# Side-chain variation in a minibinder against bacterial dihydrofolate reductase

The target was a bacterial dihydrofolate reductase, or possibly one domain of it, with the sequence: MALPDRIEGLAIVSDDGMIADASGVQPEALKLEADQRYFRHMLDQAAALVHGKNSGEGGPDAARRTRLILTHRVAGLAPASGVPRAMLWNPAGASLNEAWDALGLSGRLLTVIGGTGPFGEFLPRYDAFHLSRAQGVRLPGGMPVFPGIPPAAPEDLLASHGLKPAPVQALDTAAGLVLTVWRR

The starting design was a 68-residue minibinder: MSDQLRQLVEILRRQVQLYRQNGGTGRGERAKRLAQAFVEEIASYMKETGEINQDVKQLLKEIREELA

Predicted structure:
């Protein structure tokens, strides 16, 4: 049966657990170079990425990466028009097994990169979640990393799904950027 | 042929194979519908990019007939 060996998530959040401001835009305060380097390094490990329509990776490497774009606007699986390495996926109409098989994949790593909906869809399934935090940044009314924030914190939701935090790492002390990898 | 066109053709061939292996089941019907969608996506890709590949055009014709 075609399934990934591992499912991981990767996000940078504000102190109040937001991945974007109230208008759905990632502010410059969350666009930190040390996080972007870590992000690209981790994406290089993935066989395919999962994200919503507005949460794809930018930059020169994006076209070479395989993607499942989550949307409720298709019945199950469909081509992503003009994006040969991407496929539209509605989890209500096609299982992860069907999606992985349709891409010709077996085993390997699936990495979820946002937004709120896709991050939440996979909350019960993460083997690890790579959570970067830009300390001191707050985005009231913003888009949360997971549904239920607020009042929950991202860490509460990760713990409630059986993940445990590794020791915090400083990715950029001057910028207040820290990383916690949550593992099952 | 370009890597992009090759990728689309690989997905199409996979779905046709799944249809052939699972005909008469829900999985087989979903594979058929996805294959039909990729036939049209590949045709559109070649037209929009100007990358015309005669072997791929013949493949699309054959798959359309098989899935009719």
């Amino acid at each position: 049966m075609a399934l990934p060996d591992r499912i991981e998530g990767l996000a940078i959040v504000s102190d109040d657990g937001m991945i974007a401001d109230a208008s759905g835009v990632q502010p410059e305060a969350l666009k930190l170079e040390a996080d972007q380097r870590y992000f690209r390094h981790m994406l290089d490990q993935a066989a395919a990425l999962v994200h919503g329509k507005n949460s794809g990776e930018g930059g020169p490497d994006a076209a070479r990466r395989t993607r499942l774009i989550l949307t409720h606007r298709v019945a199950g699986l469909a081509p992503a028009s003009g994006v040969p390495r991407a496929m539209l996926w509605n989890p209500a109409g096609a299982s992860l097994n069907e999606a992985w098989d349709a891409l010709g994949l077996s085993g390997r790593l699936l990495t979820v990169i946002g937004g709120t909906g896709p991050f939440g869809e996979f909350l019960p399934r993460y083997d690890a979640f790579h959570l970067s935090r830009a300390q001191g940044v707050r985005l009231p009314g913003g888009m949360p990393v997971f549904p239920g924030i607020p009042p929950a914190a991202p860490e509460d939701l990760l713990a409630s799904h059986g993940l445990k935090p590794a020791p915090v790492q400083a990715l950029d002390t001057a910028a207040g950027l820290v990383l916690t990898v949550w593992r099952r | 042929m370009s890597d992009q066109l090759r990728q689309l053709v690989e997905i199409l061939r996979r779905q046709v194979q799944l249809y052939r292996q699972n005909g008469g089941t829900g999985r087989g019907e979903r594979a058929k519908r996805l294959a039909q969608a990729f036939v049209e996506e590949i045709a559109s890709y070649m037209k929009e990019t100007g990358e015309i590949n005669q072997d791929v055009k013949q493949l699309l014709k054959e798959i359309r007939e098989e899935l009719a």

The site included a largely nonpolar patch of target strand and loop residues (L77, A78, P79, P84 and M87) and a helical segment bearing the target's acidic E98 and D101, followed by A102. The binder faced it with two helices. All structures and outcomes were computed rather than measured, with effects on binding inferred from the interfaces of predicted complexes.

Each candidate was made from the current lead, initially the starting design, and compared with it. All mutations were in the binder.

## L34->H

L34, in the second helix, lay against target L77 and A78. With histidine in its place, predicted binding deteriorated sharply relative to the current lead. No reliable binding arrangement emerged, and the mutation was dropped. A polar imidazole ring was probably a poor partner for these aliphatic strand residues.

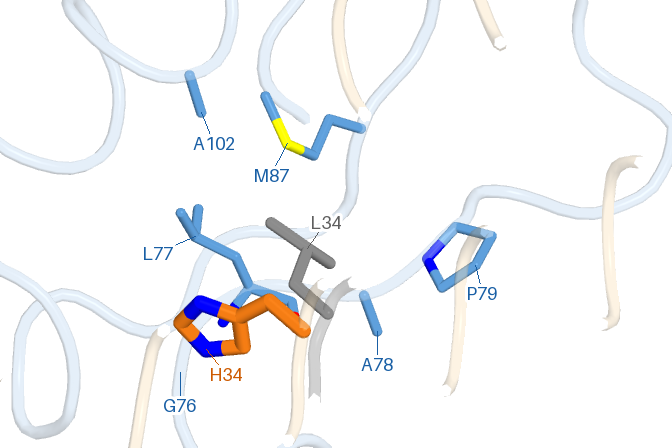
L34->H near target L77, A78, P79 and M87, with the old side chain in gray, the new one in orange and target residues in blue. These views use one predicted model apiece and draw its polar contacts as dashes; only those that persist from model to model count as bonds in the text.

## I11->M + Q15->N

In the first helix, I11 touched target M87 and Q15 rested on target A102. Modelled binding after the two mutations was worse than that of the current lead, which was retained.

M11 lay against target R85 instead of M87, while N15 kept the contact with target A102 and hydrogen-bonded to its backbone. Binder R30 also gained a hydrogen bond to the backbone of target G93, and binder L34 reached target M87. These gains did not explain the decline. The shift at position 11 may have been costly in this setting, but the pair alone could not establish that.

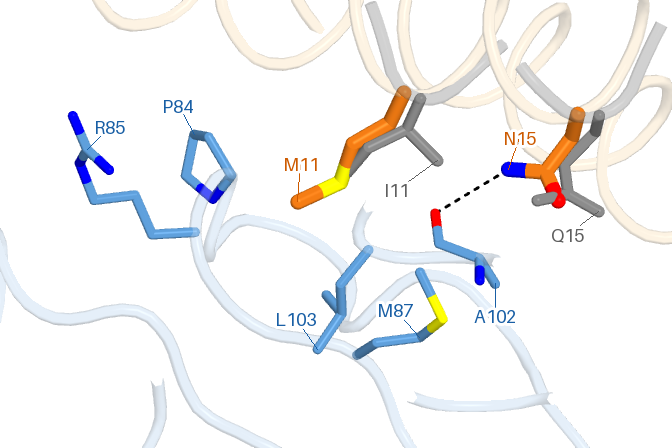
I11->M + Q15->N beside target P84, R85, M87, A102 and L103.

## L8->A + Q15->Y

Binder L8 contacted target P84, and binder Q15 contacted target A102. Per the model, this pair probably impaired recognition of the target severely. The candidate could not be placed with confidence and was set aside. Alanine may have removed useful nonpolar surface, or tyrosine may have crowded the target helix.

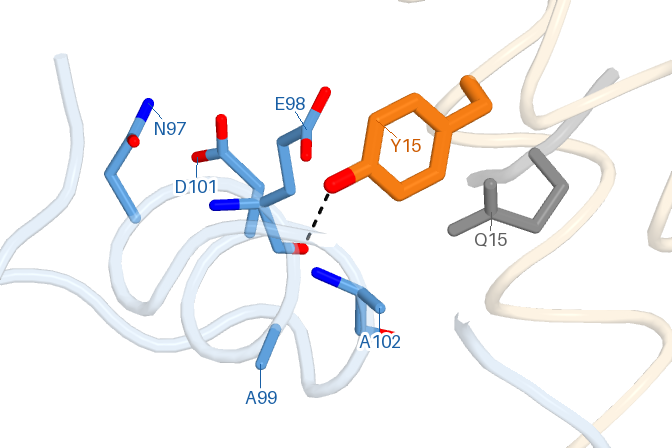
Q15->Y beside target N97, E98, D101 and A102.

## I11->D + Q15->W

This candidate replaced the isoleucine touching target M87 and the glutamine touching target A102. Put simply, it was predicted to stick far less tightly, and it was not kept. Its position on the target was uncertain. Burying a carboxylate beside methionine is generally costly, and a bulky indole may not have fitted at position 15, so either mutation could have been responsible.

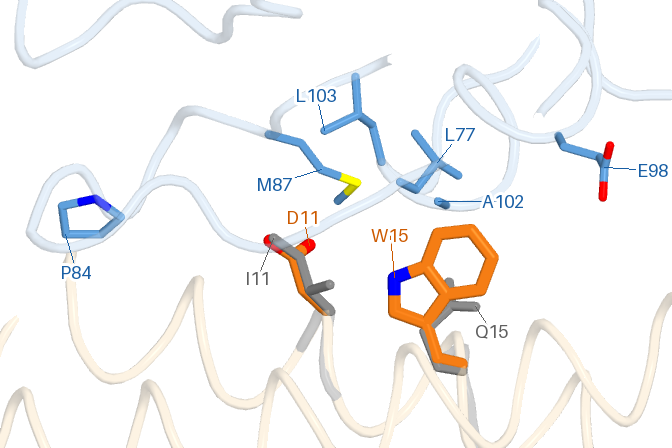
I11->D + Q15->W laid onto the earlier design's pose, near target M87, E98, A102 and L103.

## Q7->D + R27->S

Q7 lay against target R85, while binder R27 formed a salt bridge with target D101. The variant was predicted to bind much less strongly, leaving the lead unchanged. No dependable complex was obtained. Although aspartate might in principle pair with target R85, any such benefit apparently failed to offset the shorter reach at position 7, the lost charge at position 27, or both.

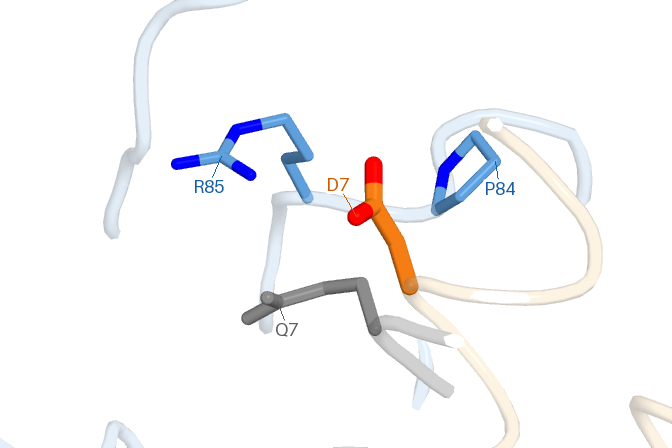
Q7->D beside target P84 and R85.

## Q15->N

Here Q15, which rested on target A102, was shortened by one methylene group with no accompanying change. Introduced into the binder, the mutation gave a greatly improved predicted affinity, and this candidate became the current lead.

N15 still touched target A102 and now hydrogen-bonded to its backbone, while binder L34 gained contact with target M87. The shorter side chain probably held its amide at a suitable distance from the main chain. Even an alanine on the target can thus offer a polar partner. The comparison also implicated I11->M in the earlier decline of I11->M + Q15->N, at least in that sequence background.

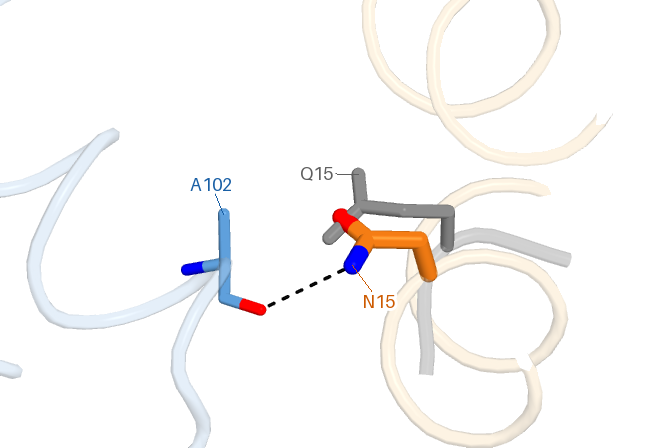
Q15->N beside target A102.

## Q4->M + R27->N

In the new lead, Q4 touched target P84, and R27 hydrogen-bonded to target N97, lay along E98 and formed a salt bridge with D101. With both replaced, computed binding deteriorated greatly, and the pair was discarded.

M4 contacted target A63 and P84, and binder E41 gained a hydrogen bond to target S81, but N27 only grazed target E98. Losing arginine's reach and charge was a plausible cause, although a cost from M4 could not be excluded.

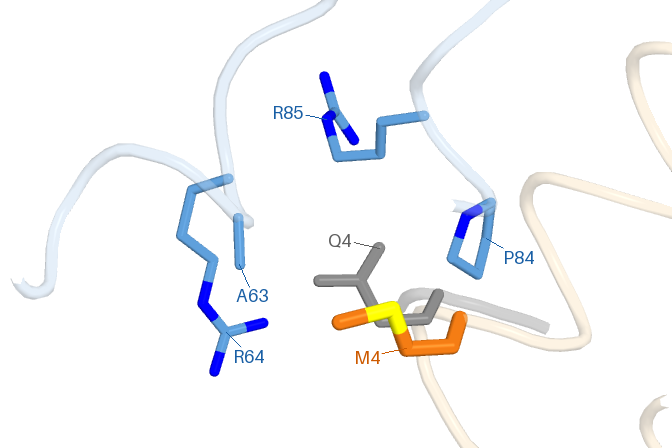
Q4->M near target A63, R64, P84 and R85.

## R30->S + E41->A

R30 formed a salt bridge with target E98, while binder E41 lay against target P79 and S81 and hydrogen-bonded to the backbone of G82. Predicted binding after these mutations was worse than that of the current lead, so neither was kept.

S30 made no lasting contact with the target, and A41 retained only target P79. Both short side chains apparently fell out of reach of polar partners, though their separate costs were unresolved.

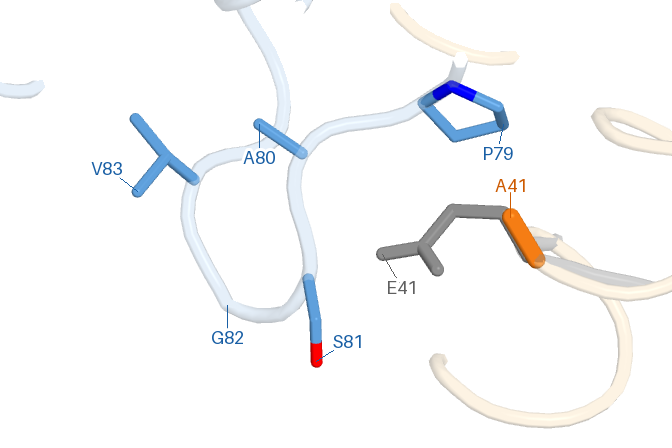
E41->A beside target P79, S81 and G82.

## L8->I + F38->R

L8 touched target P84, and the ring of binder F38 covered target P79 and M87. Per the model, the pair probably caused a large loss of recognition. It yielded no trustworthy arrangement and was dropped. Arginine likely brought an uncompensated charge onto the nonpolar patch, although the altered branching at position 8 may also have mattered.

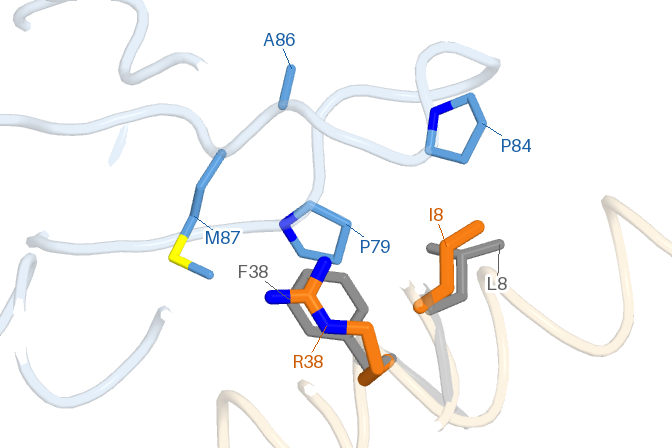
L8->I + F38->R laid onto the earlier design's pose, near target P79, P84, A86 and M87.

## L8->R + N15->I

These mutations replaced the leucine against target P84 and the asparagine bonded to the backbone of target A102. In short, the modelled binder stuck far less tightly, and the lead stood.

R8 still touched target P84, but I15 only brushed target M87 and A102. Binder L18 gained contact with target A102, whereas binder L34 lost target M87 and binder E41 lost target S81 and G82. Isoleucine's side chain cannot replace the amide's hydrogen bond, and the losses along the second helix suggested that one or both mutations had shifted the binder.

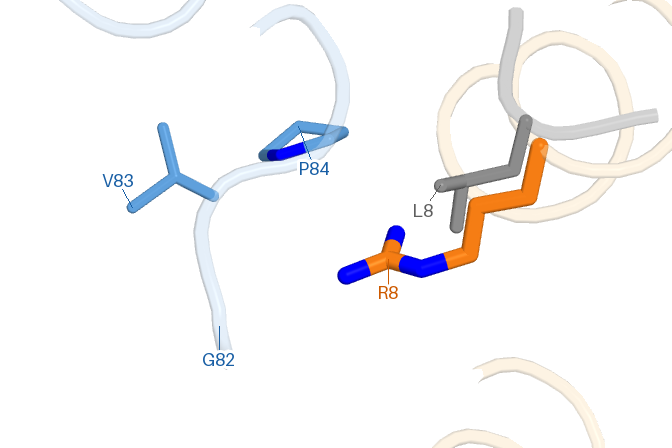
L8->R beside target G82, V83 and P84.

## E10->Q + G23->L

Neither E10, in the first helix, nor G23, in the binder's loop, contacted the target consistently. The variant was predicted to bind more strongly, and both mutations were carried forward.

Q10 and L23 likewise made no sustained contact, so the interface did not explain the gain. Removing a negative charge may have eased the approach to an acidic surface, or replacing glycine may have stiffened the loop. Neither mutation was examined alone.

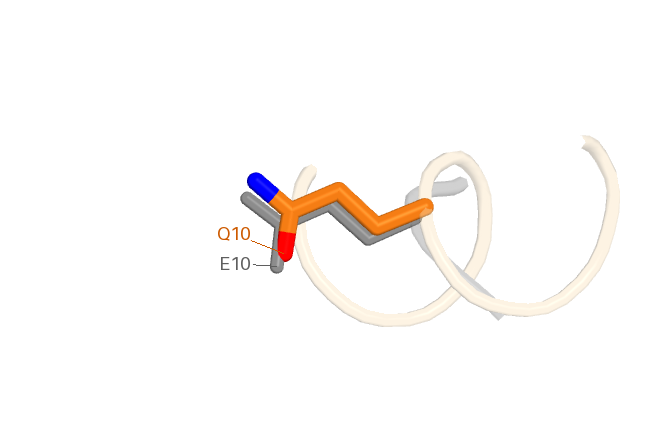
E10->Q, with no target residue close enough to be drawn.

## R14->H + F38->V

R14 formed a salt bridge with target D101, hydrogen-bonded to its backbone and touched target G104. Binder F38 rested on target P79 and M87. Together, the mutations severely compromised the expected affinity and were rejected.

The model settled on no clear placement. Histidine is shorter than arginine and mostly uncharged, and valine covers less surface than phenylalanine, so both the polar and the nonpolar contacts may have suffered.

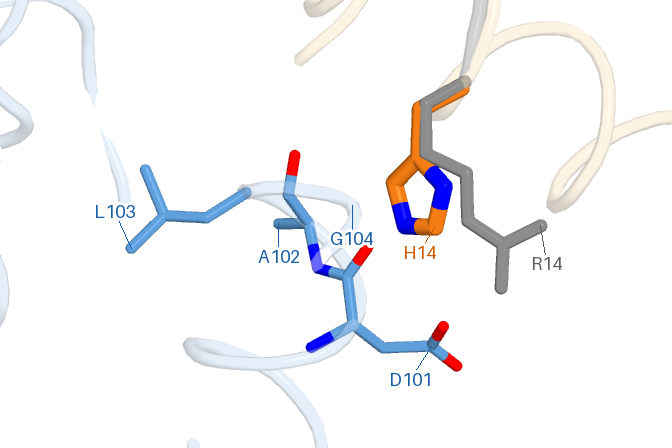
R14->H laid onto the earlier design's pose, beside target D101, A102, L103 and G104.

## R27->L

R27, which engaged target N97, E98 and D101, was next changed on its own. Relative to the current lead, predicted binding deteriorated, and arginine was retained. L27 still lay against target E98 but made neither the hydrogen bond nor the salt bridge. Nonpolar contact therefore seemed to supply only part of what arginine contributed.

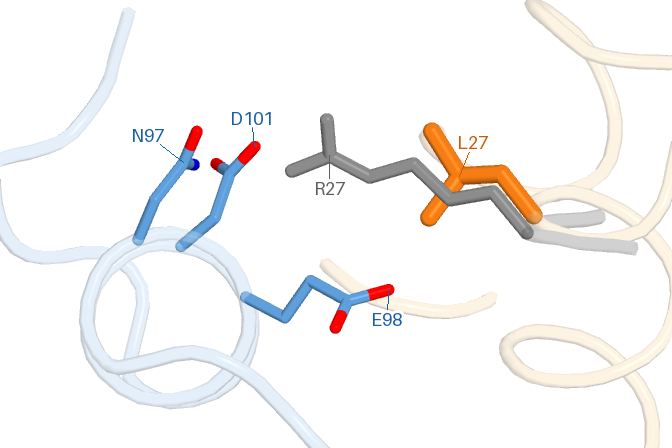
R27->L beside target N97, E98 and D101.

## R27->N

The same arginine, spanning target N97, E98 and D101, was exchanged for a short neutral amide. Computed binding was worse than that of the current lead, which again stood. N27 scarcely reached target E98, suggesting that polarity without length or charge was insufficient. The decline was smaller than for Q4->M + R27->N, hinting at an added cost from M4, although the leads differed.

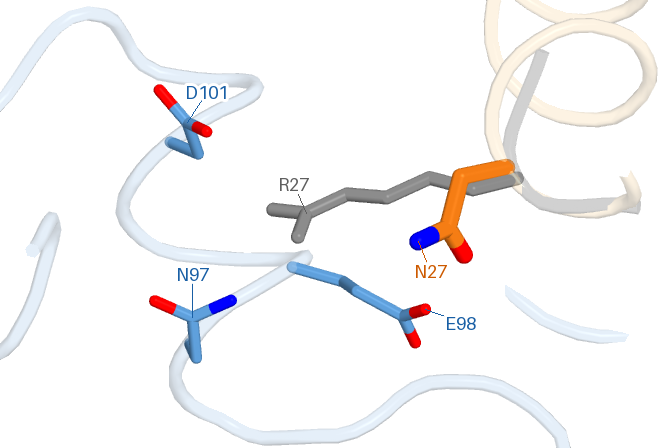
R27->N near target N97, E98 and D101.

## Q7->M + R27->M

In this lead, Q7 both touched and hydrogen-bonded to target R85, while binder R27 held target N97, E98 and D101. Per the model, the two methionines probably impaired recognition greatly, and neither was kept.

M7 remained against target R85 without the hydrogen bond, and M27 found no stable partner. As with the other replacements of R27, loss of the positive charge probably contributed, but the share due to M7 was unknown.

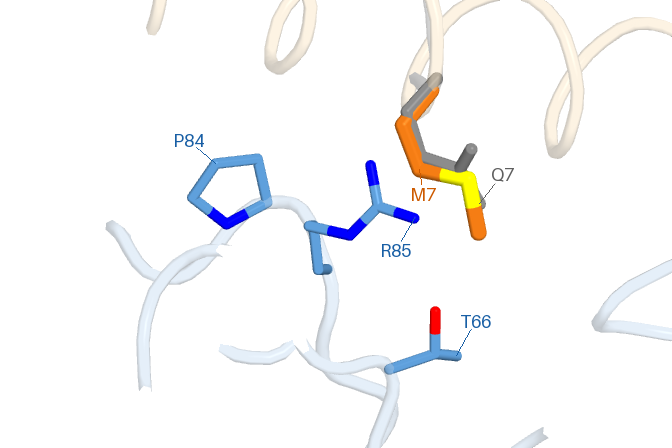
Q7->M near target T66, P84 and R85.

## Q7->H + I11->M

Q7 was hydrogen-bonded to target R85, and binder I11 by now rested on target L103. Put simply, the pair was predicted to make the binder stick more tightly, and it entered the lead.

H7 lay against target R85 without the hydrogen bond, while M11 reached both target M87 and L103. Binder Q4 gained a hydrogen bond to the backbone of target R85, and binder E41 exchanged its bond to the backbone of target G82 for one to S81. Binder L8 and L34 lost contact with target P84 and M87, respectively.

Flexible methionine may have bridged the nonpolar residues of the target's strand and helix. Yet I11->M had been unfavorable earlier, when it lay against target R85. Its effect apparently depended on the surrounding sequence, and neither mutation could take sole credit here.

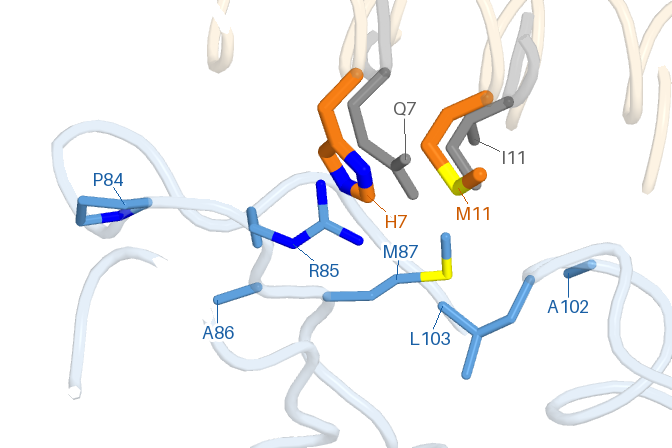
Q7->H + I11->M beside target P84, R85, M87 and L103.

## A37->Y

The methyl group of A37, in the second helix, sat against target P79. Introduced there, tyrosine gave a heavily compromised predicted affinity and was not adopted. No convincing complex was modelled. The helix probably approached the proline too closely to accommodate an aromatic ring.

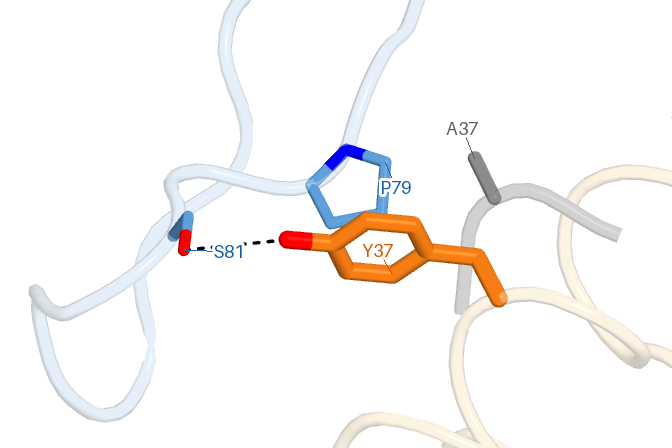
A37->Y beside target P79 and S81.

## The final design

The best design of the series carried Q7->H + E10->Q + I11->M + Q15->N + G23->L. Its predicted binding was far better than that of the starting design, and its interface was modelled with confidence.

Its sequence was: MSDQLRHLVQMLRRNVQLYRQNLGTGRGERAKRLAQAFVEEIASYMKETGEINQDVKQLLKEIREELA

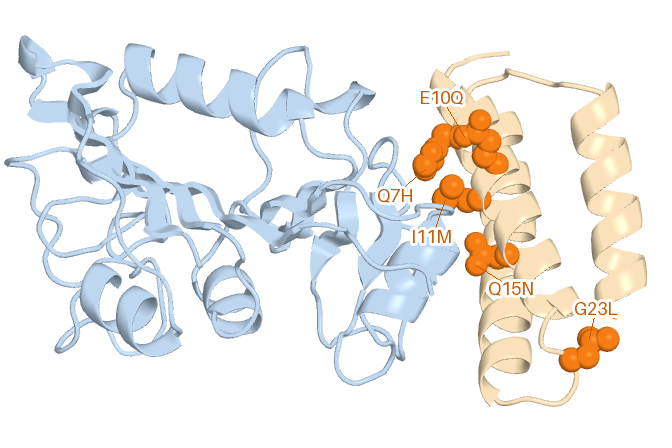
The whole final complex, with the target in pale blue, the binder in pale orange and side chains that differ from the start as orange spheres.

## What the predictions favored

Along the target helix, the predictions favored long, positively charged side chains, with binder R14 and R27 paired with target D101 and binder R30 with target E98. The evidence was firmest for R27, which was replaced in isolation. The clearest single gain came from asparagine at position 15, whose short amide bonded to the backbone of target A102.

Over the nonpolar patch, they favored hydrophobic residues of matching size: leucine at 34 against target L77 and A78, alanine at 37 against target P79, and phenylalanine at 38 across target P79 and M87. Methionine at 11 was favored alongside histidine at 7, in a binder already carrying Q10 and L23. At the edge, binder Q4 and E41 supplied hydrogen bonds to the target loop.

The predictions argued against a polar ring at 34, bulk at 37 and neutral residues at 27. With less certainty, because the mutations came in pairs, they also disfavored charge at 11 or 38, large or nonpolar residues at 15, and shorter side chains at 14, 30, 38 and 41.